# Side-chain swaps in a minibinder against GrpE

The starting design is a helical minibinder of 63 residues that lays its first and third helices against a largely helical, hydrophobic surface of its target, protein GrpE from Bacteria candidate phyla.

Target sequence: MTNTQDNTNTQDNTDIPDNTDNTEEKITEETQEVLELTDIEKLEEENKNLNDKLLRTTADIQNMKRRAIEERITARFDGAKNLLTPMVKTIDDLHRAFTHIPEDLQENKFIKSLQSIEESLTKTLVEQGVEFFGEVTEAFDANLHDSMMMDPNTEKNIIAQVFEKGVMLKGKVVRHAKVSVGSK

Starting binder sequence: MKRVRELYAEARALLAQFRQLLKDYPKEEDEDDPAAVAENDSILQQMRAVFTEMADELIKVMQ

Backbone model:
């Protein structure tokens, strides 16, 4: 009986027929219903606003969690990189020293033993996910290699000489290879 | 990280000794000289220890 009286909406005794005639009880009842609907609408609006805030806060938490995971991964990589860098420098220094070995000493027992020790360290690094890269004749890739000079006798964009090997740990570059690149 | 820098410094010192031994090549050819053999063995033993510790430090971080 919702539209009991569209005529009853006119609620004064003297104005428009019946629609203007309001008894105090009828006006009070309609006012009470309007106020109750208004309270329901307020609660529904607050519910919606709280749900929206909950969704937004939940998204913020997920973004914070993702960012925290990324920071942890980065910190772990940076820690490993800081350990790996001096190890690789030691290997480089050894290899450089090996190039100065006189031919008469190439089969010396001491020299062979030192080479074996270096090979053992390199093997351990590879087992932990370390990769060495940068070989003559490979295509130059700016994500992997630093070009230190051009070589006019080598094909364009081809590595002509490797001054320093690149190093990668589990797919992430620790250092670029230092190379010369063909310009022919 | 402090320990890794110490290991790197130790390795570089051992490499300097190795390079000096190469420059003293005529003296190194006497494999029957007990003092030369002992010095070479000491360098090898120290280098192996340094490299092993470096690898162990990396393995700890990778775990």
């Amino acid at each position: 009986m919702t539209n009991t009286q569209d005529n009853t909406n006119t609620q004064d005794n003297t104005d428009i027929p019946d629609n203007t005639d309001n008894t105090e009880e009828k006006i009070t009842e309609e006012t009470q219903e309007v106020l109750e609907l208004t309270d329901i609408e307020k609660l529904e609006e607050e519910n919606k606003n709280l749900n929206d805030k909950l969704l937004r806060t939940t998204a913020d938490i997920q973004n914070m969690k993702r960012r925290a995971i990324e920071e942890r991964i980065t910190a772990r990589f940076d820690g490993a990189k800081n350990l790996l860098t001096p190890m690789v420098k030691t290997i480089d220094d050894l290899h450089r020293a090996f190039t100065h070995i006189p031919e008469d000493l190439q089969e010396n027992k001491f020299i062979k033993s030192l080479q074996s020790i270096e090979e053992s360290l390199t093997k351990t690094l590879v087992e932990q996910g370390v990769e060495f890269f940068g070989e003559v004749t490979e295509a130059f890739d700016a994500n992997l290699h630093d070009s230190m000079m051009m070589d006019p006798n080598t094909e364009k964009n081809i590595i002509a000489q490797v001054f320093e090997k690149g190093v990668m740990l589990k797919g992430k570059v620790v250092r670029h290879a230092k190379v010369s690149v063909g310009s022919k | 990280m402090k320990r890794v820098r110490e290991l790197y410094a130790e390795a570089r010192a051992l490499l300097a000794q190795f390079r000096q031994l190469l420059k003293d090549y005529p003296k190194e050819e006497d494999e029957d000289d007990p003092a030369a053999v002992a010095e070479n063995d000491s360098i090898l033993q120290q280098m192996r220890a340094v490299f092993t510790e470096m690898a162990d430090e990396l393995i700890k971080v990778m775990q």

The binder's two ends sit near target Arg76 to Leu83, while its middle gathers around target Phe110 and Leu114. All structures and binding outcomes here are computed rather than measured. Each design is built from and compared with the reference, the best design so far.

## 1. Leu22Gln + Ile59Met

Binder Leu22, in helix 1, rests on target Ile101, and Ile59, in helix 3, on target Gln128. Together the swaps are predicted to be harmless but bring no gain, so neither is kept. Met59 retains Gln128, whereas Gln22 only grazes target Asn108, Phe110 and Ile111. Contacts gained and lost elsewhere may balance out.

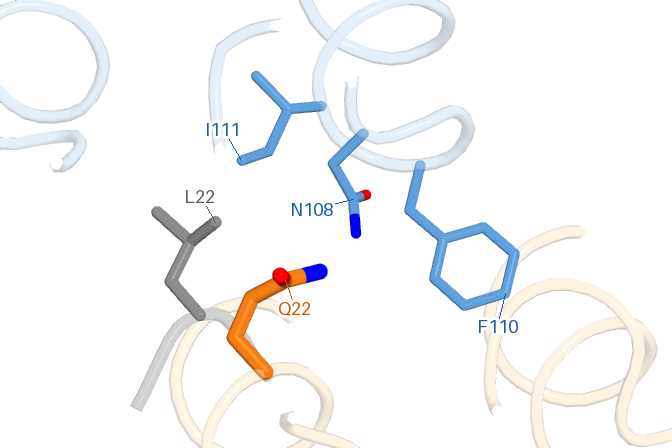
Leu22Gln near target Asn108, Phe110 and Ile111, with the old binder overlaid on the new pose (old side chain gray, new orange, target residues blue). The close-ups each come from a single predicted structure, whose polar contacts are dashed; the text follows the consensus of the predictions, so the two can differ.

## 2. Met54Leu + Ala55Lys

These helix 3 neighbours touch target Met87 and Thr124, respectively. With both replaced, the binder is less likely to bind, by the model. It has no reliable placement, and the effect of branching at position 54 cannot be separated from that of added bulk and charge at 55.

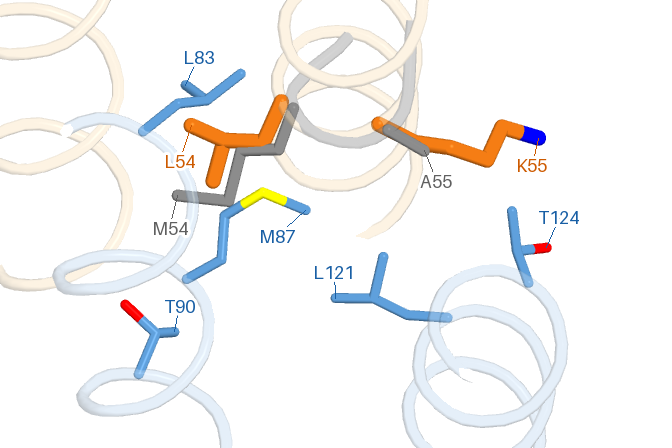
Met54Leu + Ala55Lys with target Leu83, Met87, Thr90, Leu121 and Thr124.

## 3. Val4Gln

Early in helix 1, binder Val4 lies against target Leu83. The swap is predicted to be harmful, and the binder's position becomes uncertain. A polar amide is probably a poor partner for this hydrophobic patch.

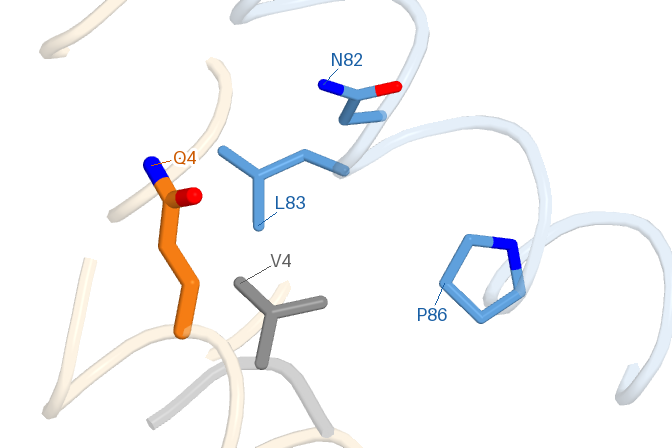
Val4Gln beside target Asn82, Leu83 and Pro86.

## 4. Arg48Leu

Binder Arg48 leans from helix 3 onto target Ile117. The modelled interface deteriorates with leucine. No dependable arrangement emerges to explain why, although arginine's long stem and water-friendly tip may suit the site better.

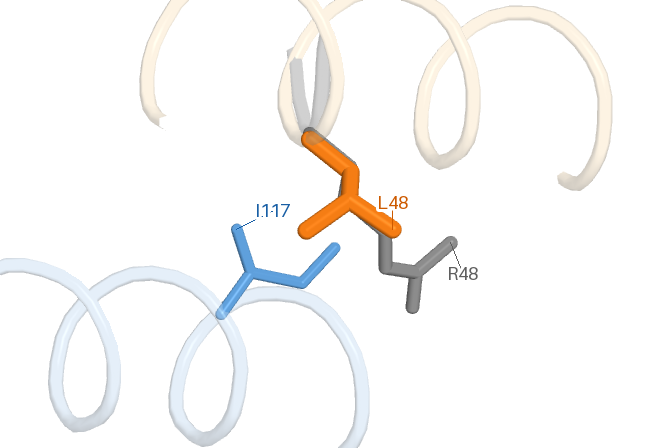
Arg48Leu beside target Ile117.

## 5. Met54Ile

Binder Met54, the partner of target Met87, now changes alone. By the model, this design is less likely to bind, and its contacts cannot be assigned with confidence. As with leucine in design 2, a branched chain may fit less easily than flexible methionine.

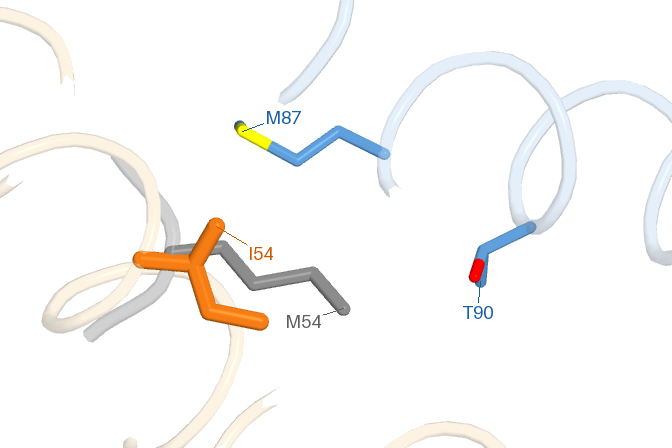
Met54Ile with target Met87 and Thr90.

## 6. Ile43Arg

Ile43, in binder helix 3, is one of the residues surrounding target Phe110. Arginine here is predicted to be harmful, leaving the starting design as the reference. The complex is too uncertain to interpret, but a charged group plausibly disturbs the nonpolar packing around the ring.

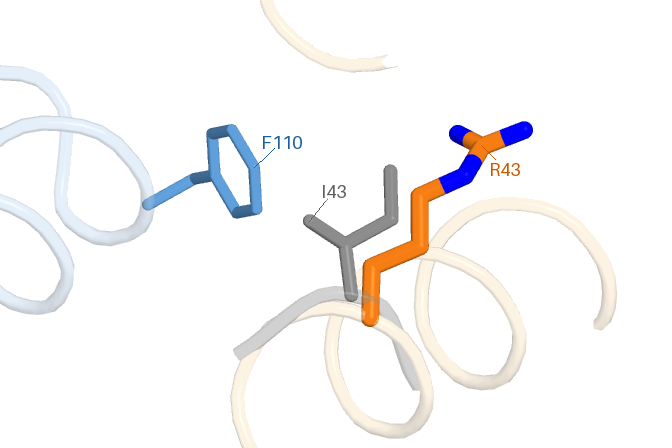
Ile43Arg beside target Phe110.

## 7. Leu21Phe

Binder Leu21 meets target Phe110 from helix 1. The modelled interface improves greatly, and this design becomes the reference. Phe21 keeps the same partner, probably offering it a broader, aromatic surface.

Other shifts may contribute. Binder Tyr8 gains contact with target Thr90 and a hydrogen bond to Asp93, and binder Leu22 reaches target Ile111. Meanwhile, binder Phe18 leaves target Ala97 and Phe98, and binder Tyr25 leaves target Leu105.

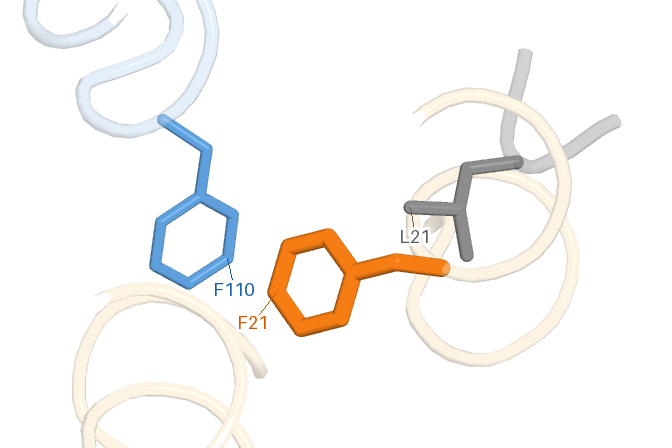
Leu21Phe beside target Phe110.

## 8. Glu31Met

In the new reference, Glu31 of binder helix 2 touches target Asn108, Lys109 and Phe110, hydrogen bonding to Asn108 and the Lys109 backbone. The swap is predicted to be harmful. Methionine touches the same residues but forms neither bond, a loss that apparently goes uncompensated in this design.

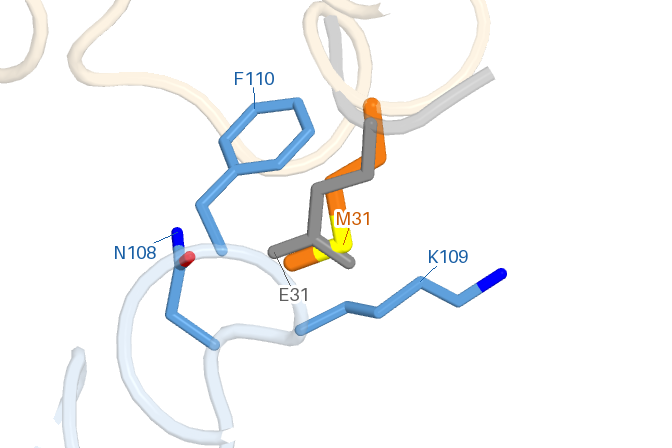
Glu31Met with target Asn108, Lys109 and Phe110.

## 9. Asn40His

Binder Asn40, in helix 3, also borders target Phe110. With histidine, the modelled interface deteriorates. His40 preserves the contact and adds a hydrogen bond to the Phe110 backbone, so the contacts do not account for the result.

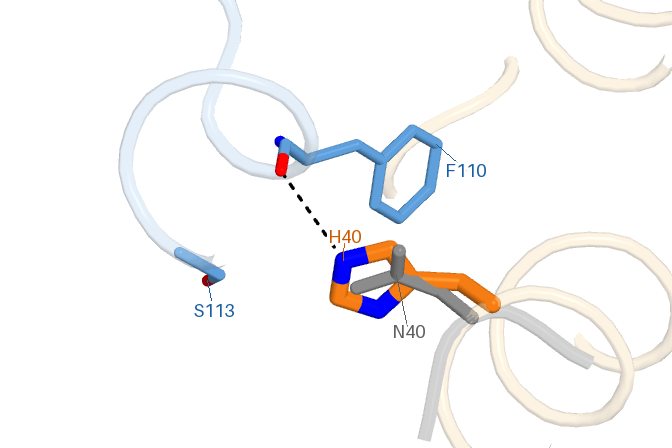
Asn40His with target Phe110 and Ser113.

## 10. Tyr8Trp

Tyr8, in binder helix 1, covers target Pro86, Lys89 and Thr90 and hydrogen bonds to Asp93. The tryptophan design is less likely to bind, by the model. Trp8 keeps the packing partners without the hydrogen bond. That loss need not be the cause, as the larger ring may simply fit poorly.

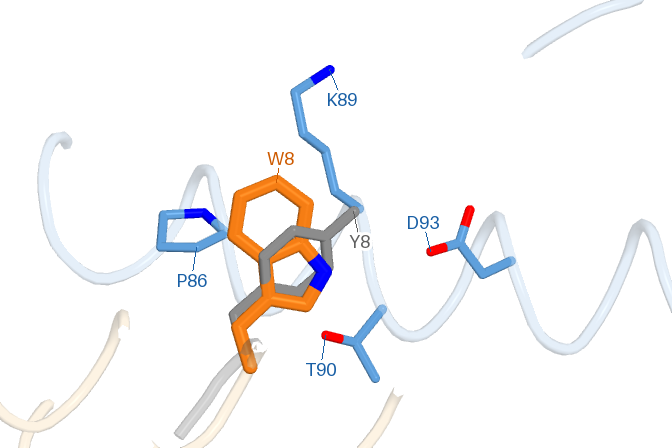
Tyr8Trp with target Pro86, Lys89, Thr90 and Asp93.

## 11. Val4Met

Binder Val4 sits against target Leu83 and Pro86 in the reference. Methionine is predicted to be helpful and is carried forward alongside Phe21. Met4 holds both contacts and extends to target Met87, while binder Met1 picks up Pro86. Since the similarly sized glutamine fares worse than valine, the benefit probably requires nonpolar character as well as reach.

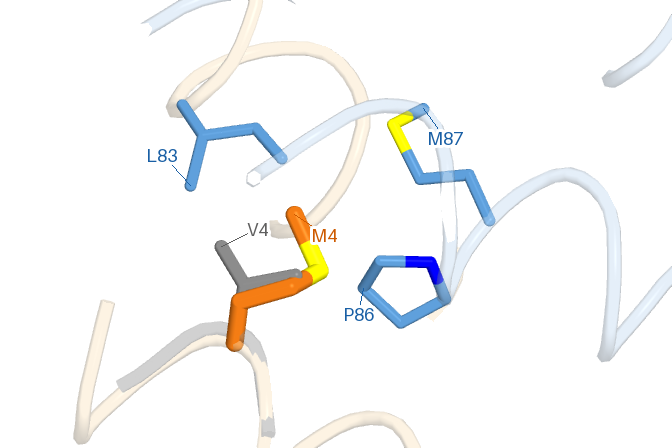
Val4Met with target Leu83, Pro86 and Met87.

## 12. Ala11Leu

Binder Ala11, in helix 1, only brushes target Thr90. The modelled interface deteriorates when leucine replaces it. Leu11 makes fuller contact with Thr90, but binder Tyr8 loses that residue, binder Phe18 loses target Ile111, and binder Phe51 trades target Leu94 for Met87 and Leu125. The extra bulk seems to displace existing packing.

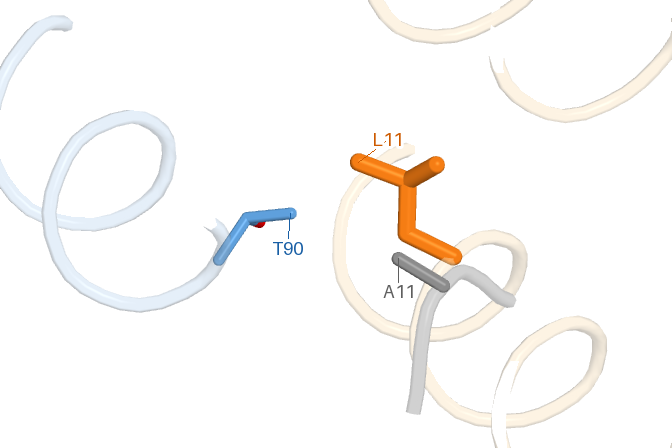
Ala11Leu beside target Thr90.

## 13. Tyr8Leu + Glu31Met

Both original binder residues combine packing with hydrogen bonds, Tyr8 bonding to target Asp93 and Glu31 to target Asn108 and Lys109. This design is more likely to bind, by the model, and both swaps enter the reference.

Those bonds disappear: Leu8 touches only target Pro86, and Met31 moves to target Leu105. Binder Phe18 regains target Ala97 and Phe98, and binder Glu28 forms a backbone hydrogen bond with target Asp104. However, binder Met1 and Met4 lose Pro86, and Leu22 loses target Ile111.

A smaller residue at position 8 may let the binder settle differently. Glu31Met alone is predicted to be harmful in an earlier reference, but Tyr8Leu is never tested alone, so the credit belongs to the pair.

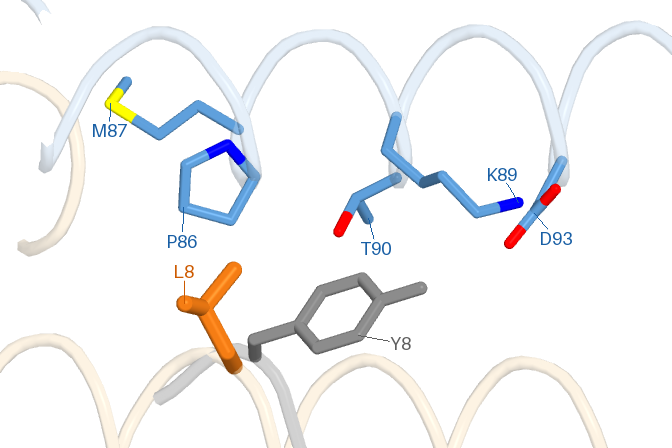
Tyr8Leu with target Pro86, Met87, Lys89, Thr90 and Asp93.

## 14. Phe51Leu

From helix 3, binder Phe51 spans target Thr90, Leu94, Ile117, Glu118 and Leu121. The swap is predicted to be harmless, and the reference stands. Leu51 retains only Leu121, and the contacts do not reveal why so much packing can be spared.

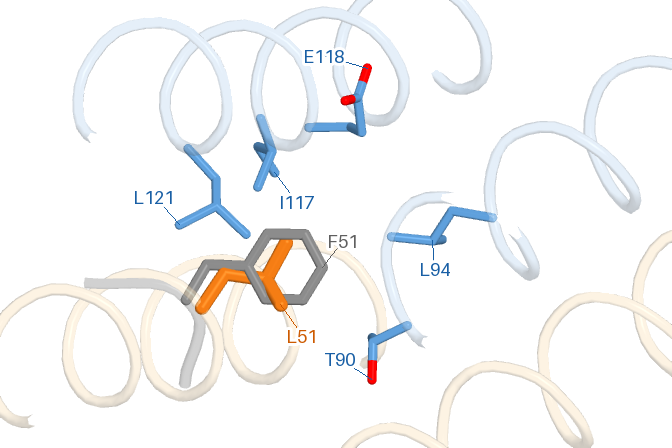
Phe51Leu with target Thr90, Leu94, Ile117, Glu118 and Leu121.

## 15. Asn40His

Binder Asn40 still adjoins target Phe110 when this swap recurs. The design is about as likely to bind as the reference, by the model, and is not adopted. His40 again touches Phe110 and bonds to its backbone, while binder Ile43 loses that residue. The contrast with design 9 suggests that the effect depends on the surrounding sequence.

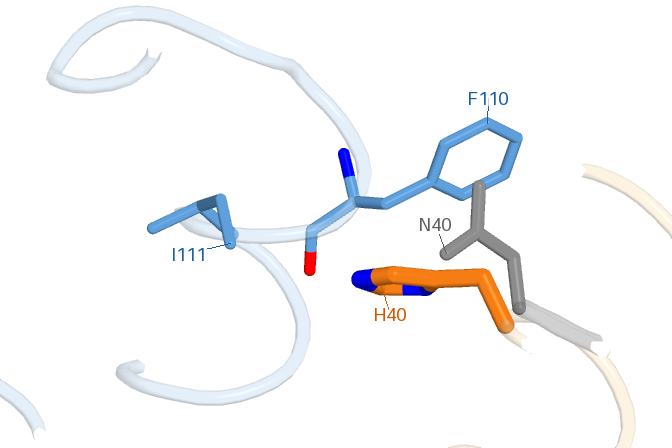
Asn40His with target Phe110 and Ile111.

## The final design and what GrpE favors

Design 13 is the best overall. It carries Val4Met + Tyr8Leu + Leu21Phe + Glu31Met, has a confidently predicted interface, and is far more likely to bind than the start, by the model.

Final binder sequence: MKRMRELLAEARALLAQFRQFLKDYPKEEDMDDPAAVAENDSILQQMRAVFTEMADELIKVMQ

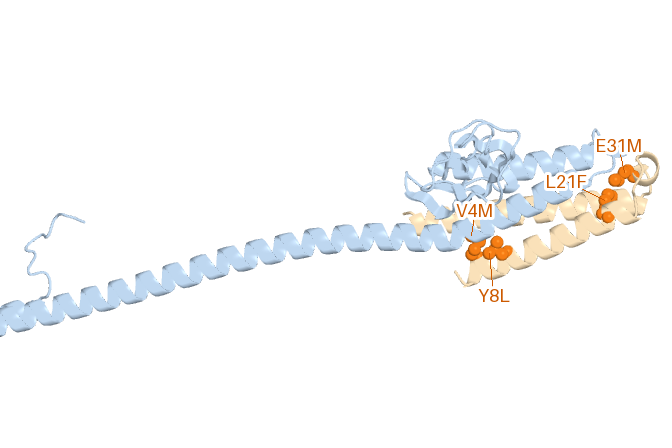
The final complex, with the target pale blue, the binder pale orange and side chains that differ from the start as orange spheres.

The predictions favor a long, mostly hydrophobic binder face. Around target Phe110 and Leu114, it comprises binder Phe18, Phe21, Ile43, Leu44 and Met47, with the aromatic ring at 21 giving the largest predicted gain. Near target Leu83 and Met87, flexible, nonpolar methionine is favored at binder positions 4 and 54. Leucine at 8 and methionine at 31 are favored together, and position 51 accepts phenylalanine or leucine.

The predictions disfavor glutamine at 4, tryptophan at 8, leucine at 11 or 48, arginine at 43 and branching at 54, and they offer no support for histidine at 40. On this surface, they appear to reward well-fitted nonpolar packing more than added bulk or an extra hydrogen bond.